Scientist: The target is an Lrp/AsnC ligand binding domain-containing protein from a Paracoccaceae bacterium: MHCVFVQFRCTPGRTYEVATAIYDREIVSELFSTSGEWDLIAKVYVPDGADIGHYLSENLFDVPGISRTLTTMTFKAF

The starting binder is an antibody Fv: VH: QVQLQQSRAELARPGASVKMSCKASGYDFNQSTIQWVKQRPGQALEWIGYILIVFDTTKNNQKFKDKATLTADKSSSTAYMQLSSLTSDDSAVYYCARHNPLGSYWGQGTTLTVSS VL: DIVLTQSPAILSVTPGDSVSLSCRASQSVRNFFHWYQQRSHESPRLLITYAKYSMSGIPSRFSGNGSGTDFTLNINSVETEDFGMYFCQQTLDGIATFGGGTKLEIK

Co-folded model of the target and the binder:
Amino acid sequence: MHCVFVQFRCTPGRTYEVATAIYDREIVSELFSTSGEWDLIAKVYVPDGADIGHYLSENLFDVPGISRTLTTMTFKAF
Amino acid sequence: QVQLQQSRAELARPGASVKMSCKASGYDFNQSTIQWVKQRPGQALEWIGYILIVFDTTKNNQKFKDKATLTADKSSSTAYMQLSSLTSDDSAVYYCARHNPLGSYWGQGTTLTVSS
Amino acid sequence: DIVLTQSPAILSVTPGDSVSLSCRASQSVRNFFHWYQQRSHESPRLLITYAKYSMSGIPSRFSGNGSGTDFTLNINSVETEDFGMYFCQQTLDGIATFGGGTKLEIK
């Protein structure tokens, strides 16, 4: 499993709806609301050997109400 | 380590209600879902529903909409399922479960026997 | 409601055989589809998530494929620990259903 962080910008007024749909996918280990430019940040585990971009867009980014995403790759946990 | 500890076996009469518990430990209960699954002896798994703890919201299999009520107590990290208007068809093992990308965590099951 | 139909209901094999278990959905579930194993007197265990991705710690002899309505679990070179029940599950729109199961038993 490879850990990545995903930030989401949501359509105004749909953040809780989006958060619920993200939880339903059961691929996010932690999910927080955030201030500033982004509305949500998630800790996501991607299976080894998966194309990360394809995995996320197929299984997470199709949630209605997501307007933008930013994926931050990780290399090593300390 | 993540553990889900379910309440002990129940014996009930037809028409009664029972409330089972599922106590979580080893992770942040508030940022999770708890799913409930029924299995009669030698039978398939049946999904009852889930509760999303942080929002205290539920989704249920339509079959169980009037049978099962799912609740949680954040302060004790415990999820509950109440089964009402019991019949012999409700005799089964009931599991609670939590899934995330790192694994699938199941309670040991609670056996319910409904007999006249 | 989405119905999952598993076949065969029973699969009798000798250790070392390779087998395929089938699950068909009554309508498309896209890739929101998962495989579980349940050994005798144990809780279920998630093997494969999103049709083809193995969970951590699952032996490489297990693999999944398919999308939409037709899904397959493959077990290459069955080991004695693999005997038990196998259930498919769909989770489209956060509403789950399970298939009726396939029993993998020793011949």

Where do they meet?

Colleague: The heavy chain lies against the target's helix around Tyr23 and Asp24, the Glu26 to Val28 stretch and nearby strands. The light chain reaches Arg25, Pro47 and the helix bearing Tyr55 and Asn59. Binder residues are marked heavy or light and numbered sequentially along each chain; unmarked residues are the target's. All structures and outcomes here are computed, not measured.

Scientist: Taking the starting design as the template, does heavy Q31M + light Y50V favour binding?

Colleague: It is predicted to disfavour it. Heavy Met31 still touches Phe32 but cannot make glutamine's hydrogen bond to the Leu31 backbone. Light Val50 loses tyrosine's bond to the Arg25 backbone and only grazes Ile27 and Asn59. Either loss could matter.

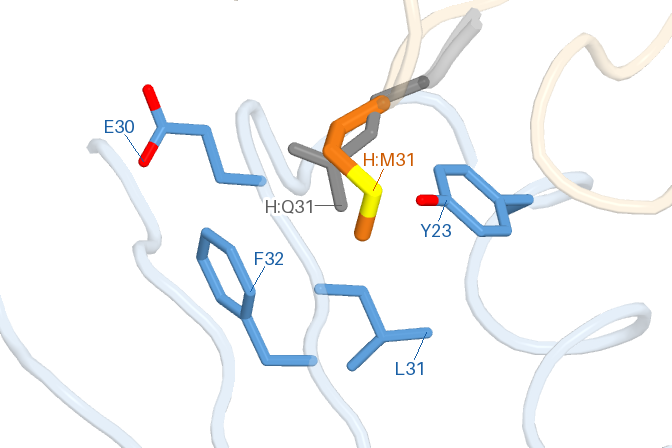
Heavy Q31M near Leu31 and Phe32, with the old side chain gray, the new orange and target residues blue. Dashes in these pictures mark polar contacts in a single prediction; some don't hold up in repeat predictions, and the text doesn't count them.

Scientist: If heavy L102N + light N31I were the only difference, would binding stay the same?

Colleague: No, it is expected to decrease. Heavy Asn102 keeps Tyr45 but loses Met1. Light Ile31 rests against Asn59, without asparagine's hydrogen bonds to it and Glu58, plausibly a poor trade on a polar patch.

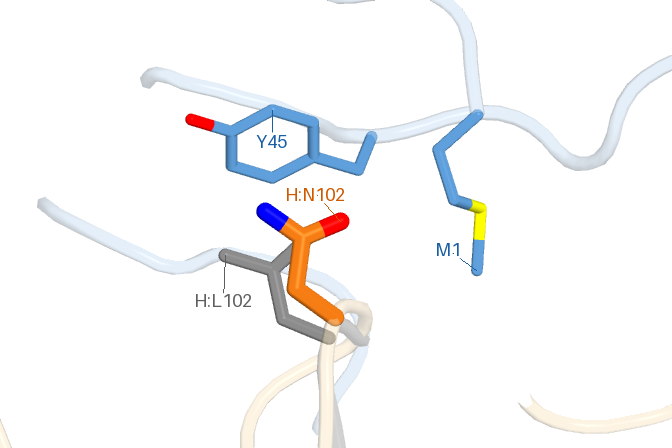
Heavy L102N with Met1 and Tyr45.

Scientist: How does heavy Q31M + F55V affect the bound state?

Colleague: The model destabilises it. The Leu31 bond goes again, and heavy Val55 seems too short to reach Tyr16 and Ala19 as phenylalanine does.

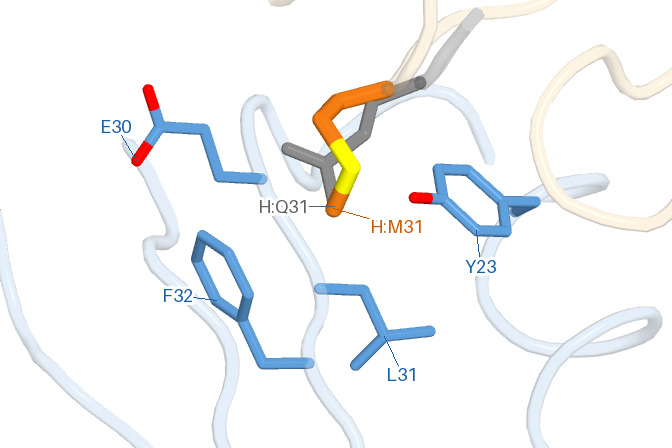
Heavy Q31M with Tyr23, Glu30, Leu31 and Phe32.

Scientist: Is the binder improved by heavy H99N + L102P?

Colleague: It appears so in the prediction, and this candidate becomes the template. Heavy Asn99 has less contact with Glu26 than histidine, and heavy Pro102 keeps Tyr45 but drops Met1. Heavy Phe55 picks up Thr20. The contacts hardly explain the gain; proline may stiffen the loop, but neither change is isolated.

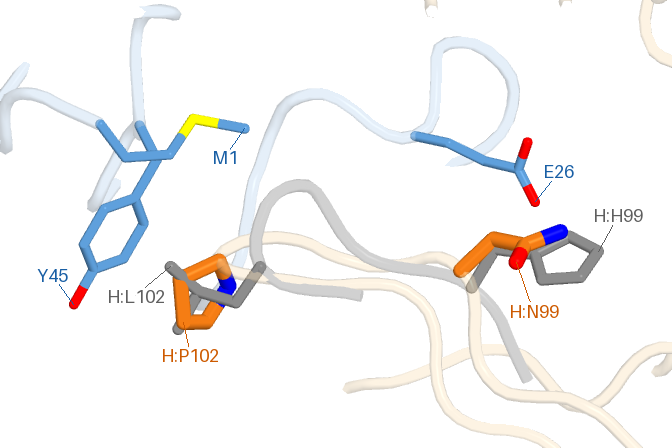
Heavy H99N + L102P with Met1, Glu26 and Tyr45.

Scientist: How does heavy N100Q + P102H compare with the template?

Colleague: It probably underperforms. Heavy Gln100 reaches the Val28 and Ser29 backbone with hydrogen bonds, and heavy His102 regains Met1, but heavy Pro101 slips off Glu26. The added contacts may come at the expense of loop shape.

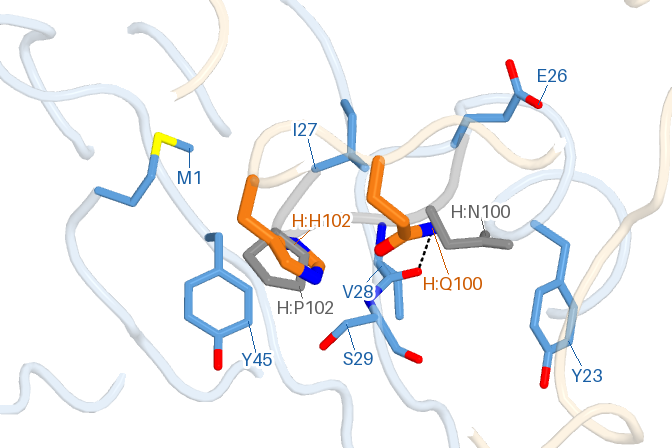
Heavy N100Q + P102H near Met1, Val28, Ser29 and Tyr45.

Scientist: Verdict on heavy S32N + R98G?

Colleague: Strongly detrimental, by prediction. Neither position has much target contact before or after, yet Glu26 loses its bond from heavy Gln35 and its packing with heavy Pro101, despite a new backbone bond from heavy Asn100. Heavy Arg98 may support the loop's base in a way flexible glycine cannot.

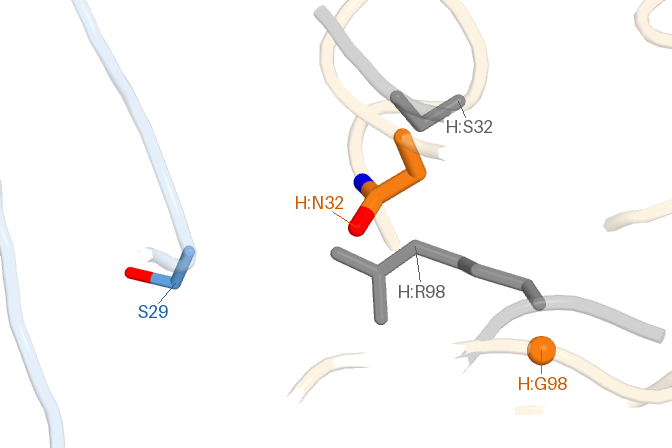
Heavy S32N + R98G with Ser29.

Scientist: Does heavy S32D + P101S favour binding or disfavour it?

Colleague: The prediction disfavours it. Heavy Asp32 loses serine's faint touch on Tyr23. Heavy Ser101 hydrogen-bonds to the backbone of Glu26, Ile27 and Tyr45, but no longer packs against Glu26 or Tyr45. Proline's nonpolar ring may suit this spot better.

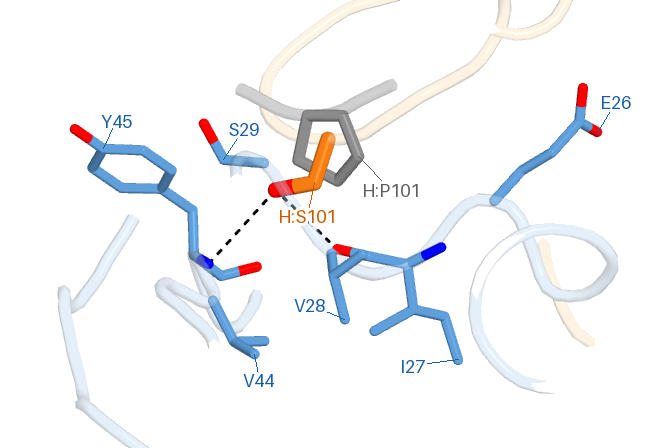
Heavy P101S near Glu26, Ile27, Val28 and Tyr45.

Scientist: With only heavy L52D + F55Y, would binding hold steady?

Colleague: No, it is predicted to fall sharply. In the template these positions cover Tyr16, Ala19, Thr20 and Tyr23. The candidate has no reliable modelled placement, so its contacts are unknown. A charge on this largely nonpolar helix face is a plausible culprit.

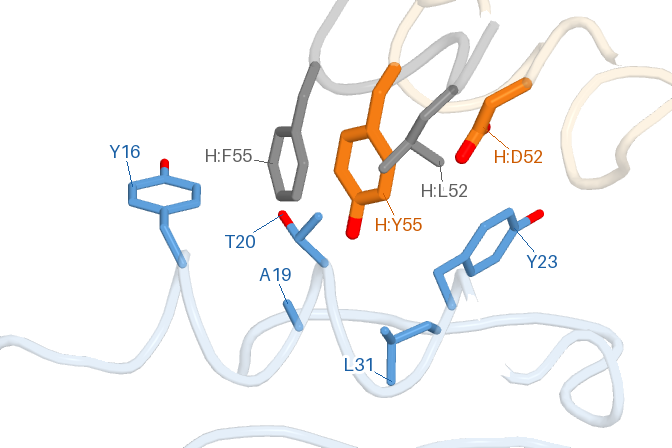
Heavy L52D + F55Y with Tyr16, Ala19, Thr20 and Tyr23.

Scientist: What does light T49L + Y53I do to the bound state?

Colleague: It is greatly destabilised in the model. Light Ile53 meets Pro47, Ala50 and Tyr55, as tyrosine does. Light Leu49, in the framework, newly brushes Pro47 and Tyr55, while light Tyr50 loses Ile27. These small shifts don't account for so large a drop.

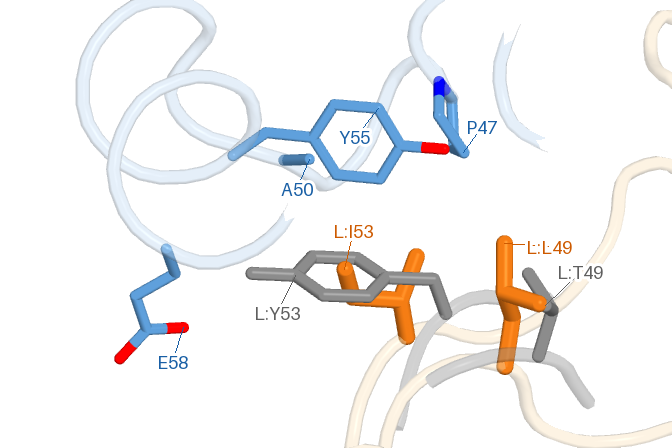
Light T49L + Y53I near Pro47, Ala50 and Tyr55.

Scientist: Does heavy Y50F + K59L improve the binder?

Colleague: It appears not; predicted binding worsens. Heavy Phe50 touches Asp24 but lacks the hydroxyl that bonds to it, and heavy Leu59 gives up the salt bridge. That carboxylate loses both partners, which new bonds elsewhere apparently don't offset.

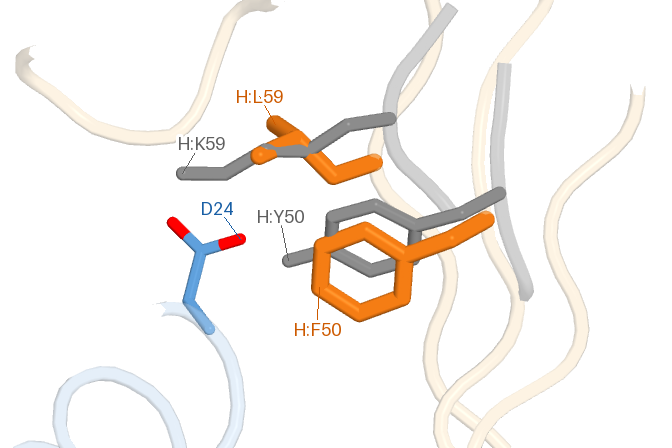
Heavy Y50F + K59L with Asp24.

Scientist: How do you rate heavy D28T + F29S against the template?

Colleague: It probably outperforms it, and becomes the new template. Heavy Thr28 settles against Ser29 and Glu30, where aspartate has no lasting contact; removing a negative charge near Glu30 may help. Heavy position 29 stays off the target, though a smaller residue could reshape the loop. Heavy Gln31 and heavy Phe55 also gain packing on Tyr23.

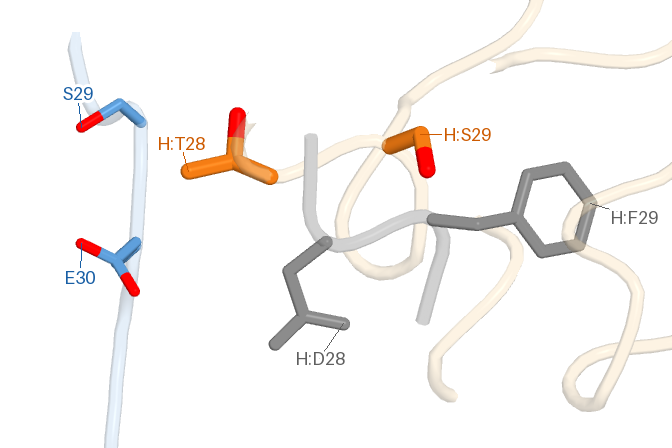
Heavy D28T + F29S with Ser29 and Glu30.

Scientist: And the verdict on heavy V54T + light Y50H?

Colleague: Beneficial in the model, so both carry forward. Heavy Thr54 has less contact with Tyr23 than valine. Light His50 keeps the Arg25 backbone bond and Ile27 contact, trading Asn59 for Glu26. Light Arg30 and light Asn31 gain hydrogen bonds to Glu58. The smaller ring may let the light chain seat better, though the two changes cannot be separated.

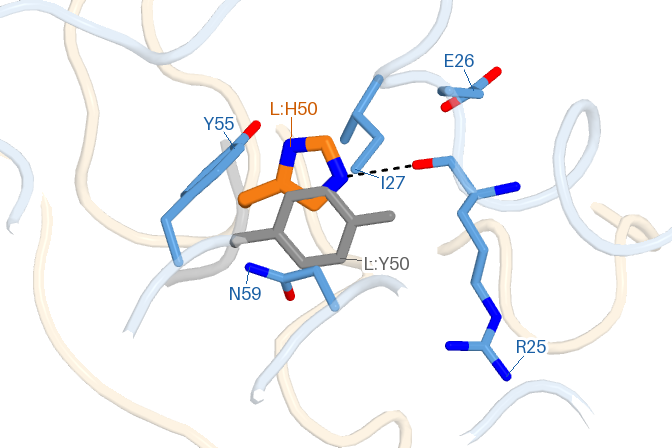
Light Y50H near Arg25, Glu26, Ile27 and Asn59.

Scientist: Is heavy P101S + P102Y favourable for binding?

Colleague: It is computed to be unfavourable. Heavy Ser101 again makes backbone bonds, but of proline's packing only Ile27 remains. Heavy Tyr102 adds Met1 to Tyr45, while light His34 loses a hydrogen bond to Glu26. Removing both prolines may loosen the loop.

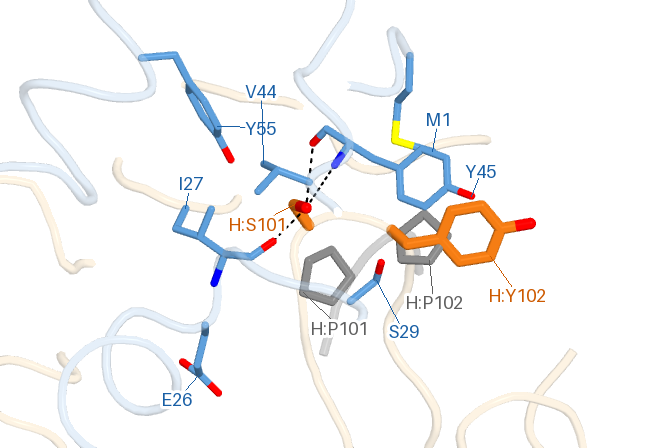
Heavy P101S + P102Y near Met1, Glu26, Ile27 and Tyr45.

Scientist: Would heavy Y50K + light G94D leave binding unchanged?

Colleague: No, a large decrease is expected. Heavy Lys50 replaces tyrosine's bond with salt bridges to Asp24 and Glu26, but light Asp94 puts a negative charge beside Asp24, which glycine only skims. Glu26 loses its bonds from heavy Gln35 and light His34, and the Arg25 backbone loses light His50. Repulsion and a disturbed network could both contribute.

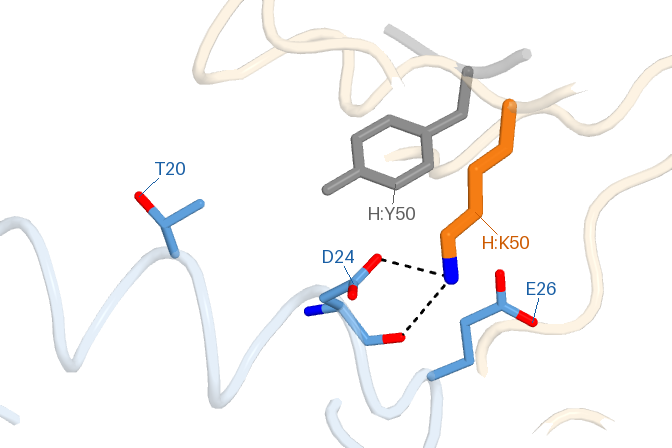
Heavy Y50K with Thr20, Asp24 and Glu26.

Scientist: How would you characterise the bound state with heavy Y50S + P101F?

Colleague: Destabilised, according to the prediction. Heavy Ser50 falls short of Asp24. Heavy Phe101 lies against Met1 and Pro47, abandoning proline's place among Glu26, Ile27, Val28 and Tyr45, perhaps because it is too bulky.

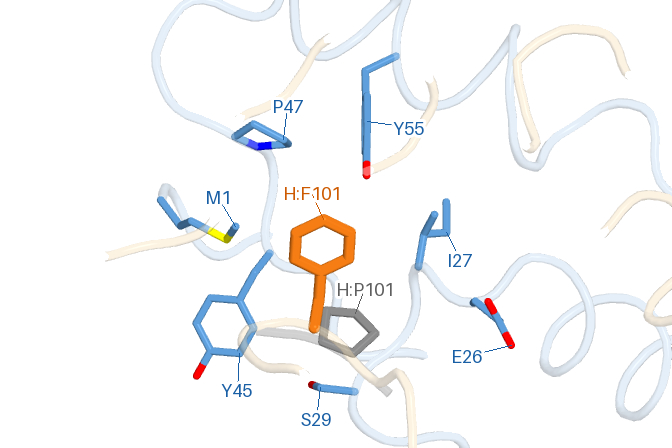
Heavy P101F near Met1, Glu26, Tyr45 and Pro47.

Scientist: Is heavy P102W + light H34R an improvement?

Colleague: Apparently not; modelled binding weakens. Heavy Trp102 contacts Tyr45 just as proline does, and light Arg34 turns a hydrogen bond with Glu26 into a salt bridge. However, heavy Tyr27, heavy Thr28 and heavy Gln31 all leave Glu30, suggesting that the added bulk shifts the binder.

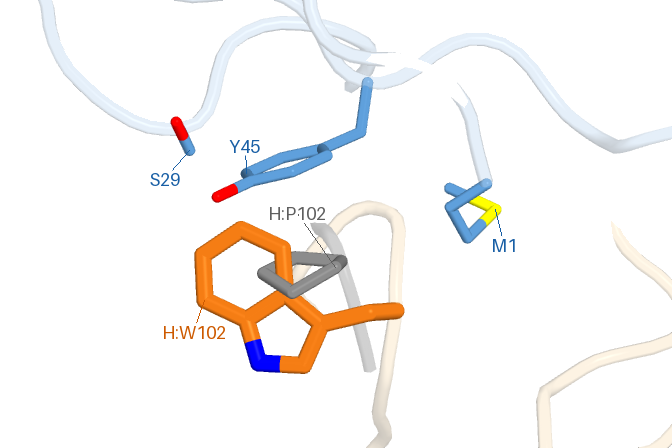
Heavy P102W with Met1, Ser29 and Tyr45.

Scientist: Which design is best overall?

Colleague: The one with heavy D28T + F29S + V54T + H99N + L102P and light Y50H. It is predicted to bind far better than the start, with a confidently modelled interface: VH: QVQLQQSRAELARPGASVKMSCKASGYTSNQSTIQWVKQRPGQALEWIGYILITFDTTKNNQKFKDKATLTADKSSSTAYMQLSSLTSDDSAVYYCARNNPPGSYWGQGTTLTVSS VL: DIVLTQSPAILSVTPGDSVSLSCRASQSVRNFFHWYQQRSHESPRLLITHAKYSMSGIPSRFSGNGSGTDFTLNINSVETEDFGMYFCQQTLDGIATFGGGTKLEIK

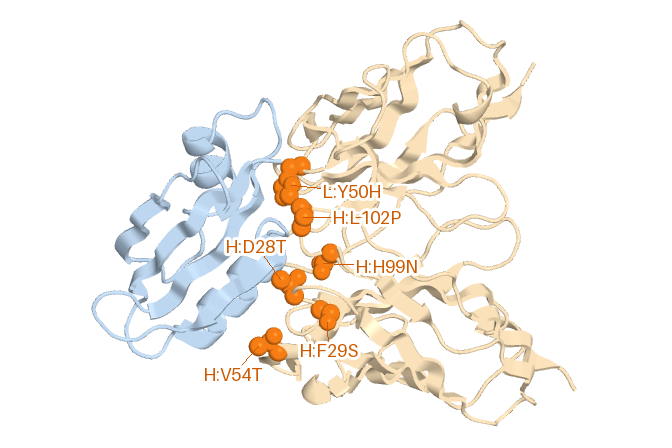
The final complex, with the target pale blue, the binder pale orange and side chains that differ from the start as orange spheres.

Scientist: So what does this target want from a binder?

Colleague: The changes all come in pairs, so individual preferences are inferences. The predictions favour hydrogen-bond donors around the acidic centre: heavy Tyr50 and heavy Lys59 for Asp24, heavy Gln35 and light His34 for Glu26. They favour heavy Gln31 and light His50 bonding to exposed backbone, light Asn31 at Glu58, and a small neutral heavy Thr28 beside Glu30.

For packing, they favour nonpolar heavy Leu52 and heavy Phe55 on the Tyr23 helix, compact prolines at heavy 101 and 102 against Tyr45, and light Tyr53 near Pro47.

They argue against acidic residues facing Asp24 or the nonpolar helix face, bulky rings replacing those prolines, glycine at heavy 98, and swapping bonded polar groups for nonpolar ones. An extra hydrogen bond or salt bridge does not ensure better predicted binding when the surrounding contacts give way.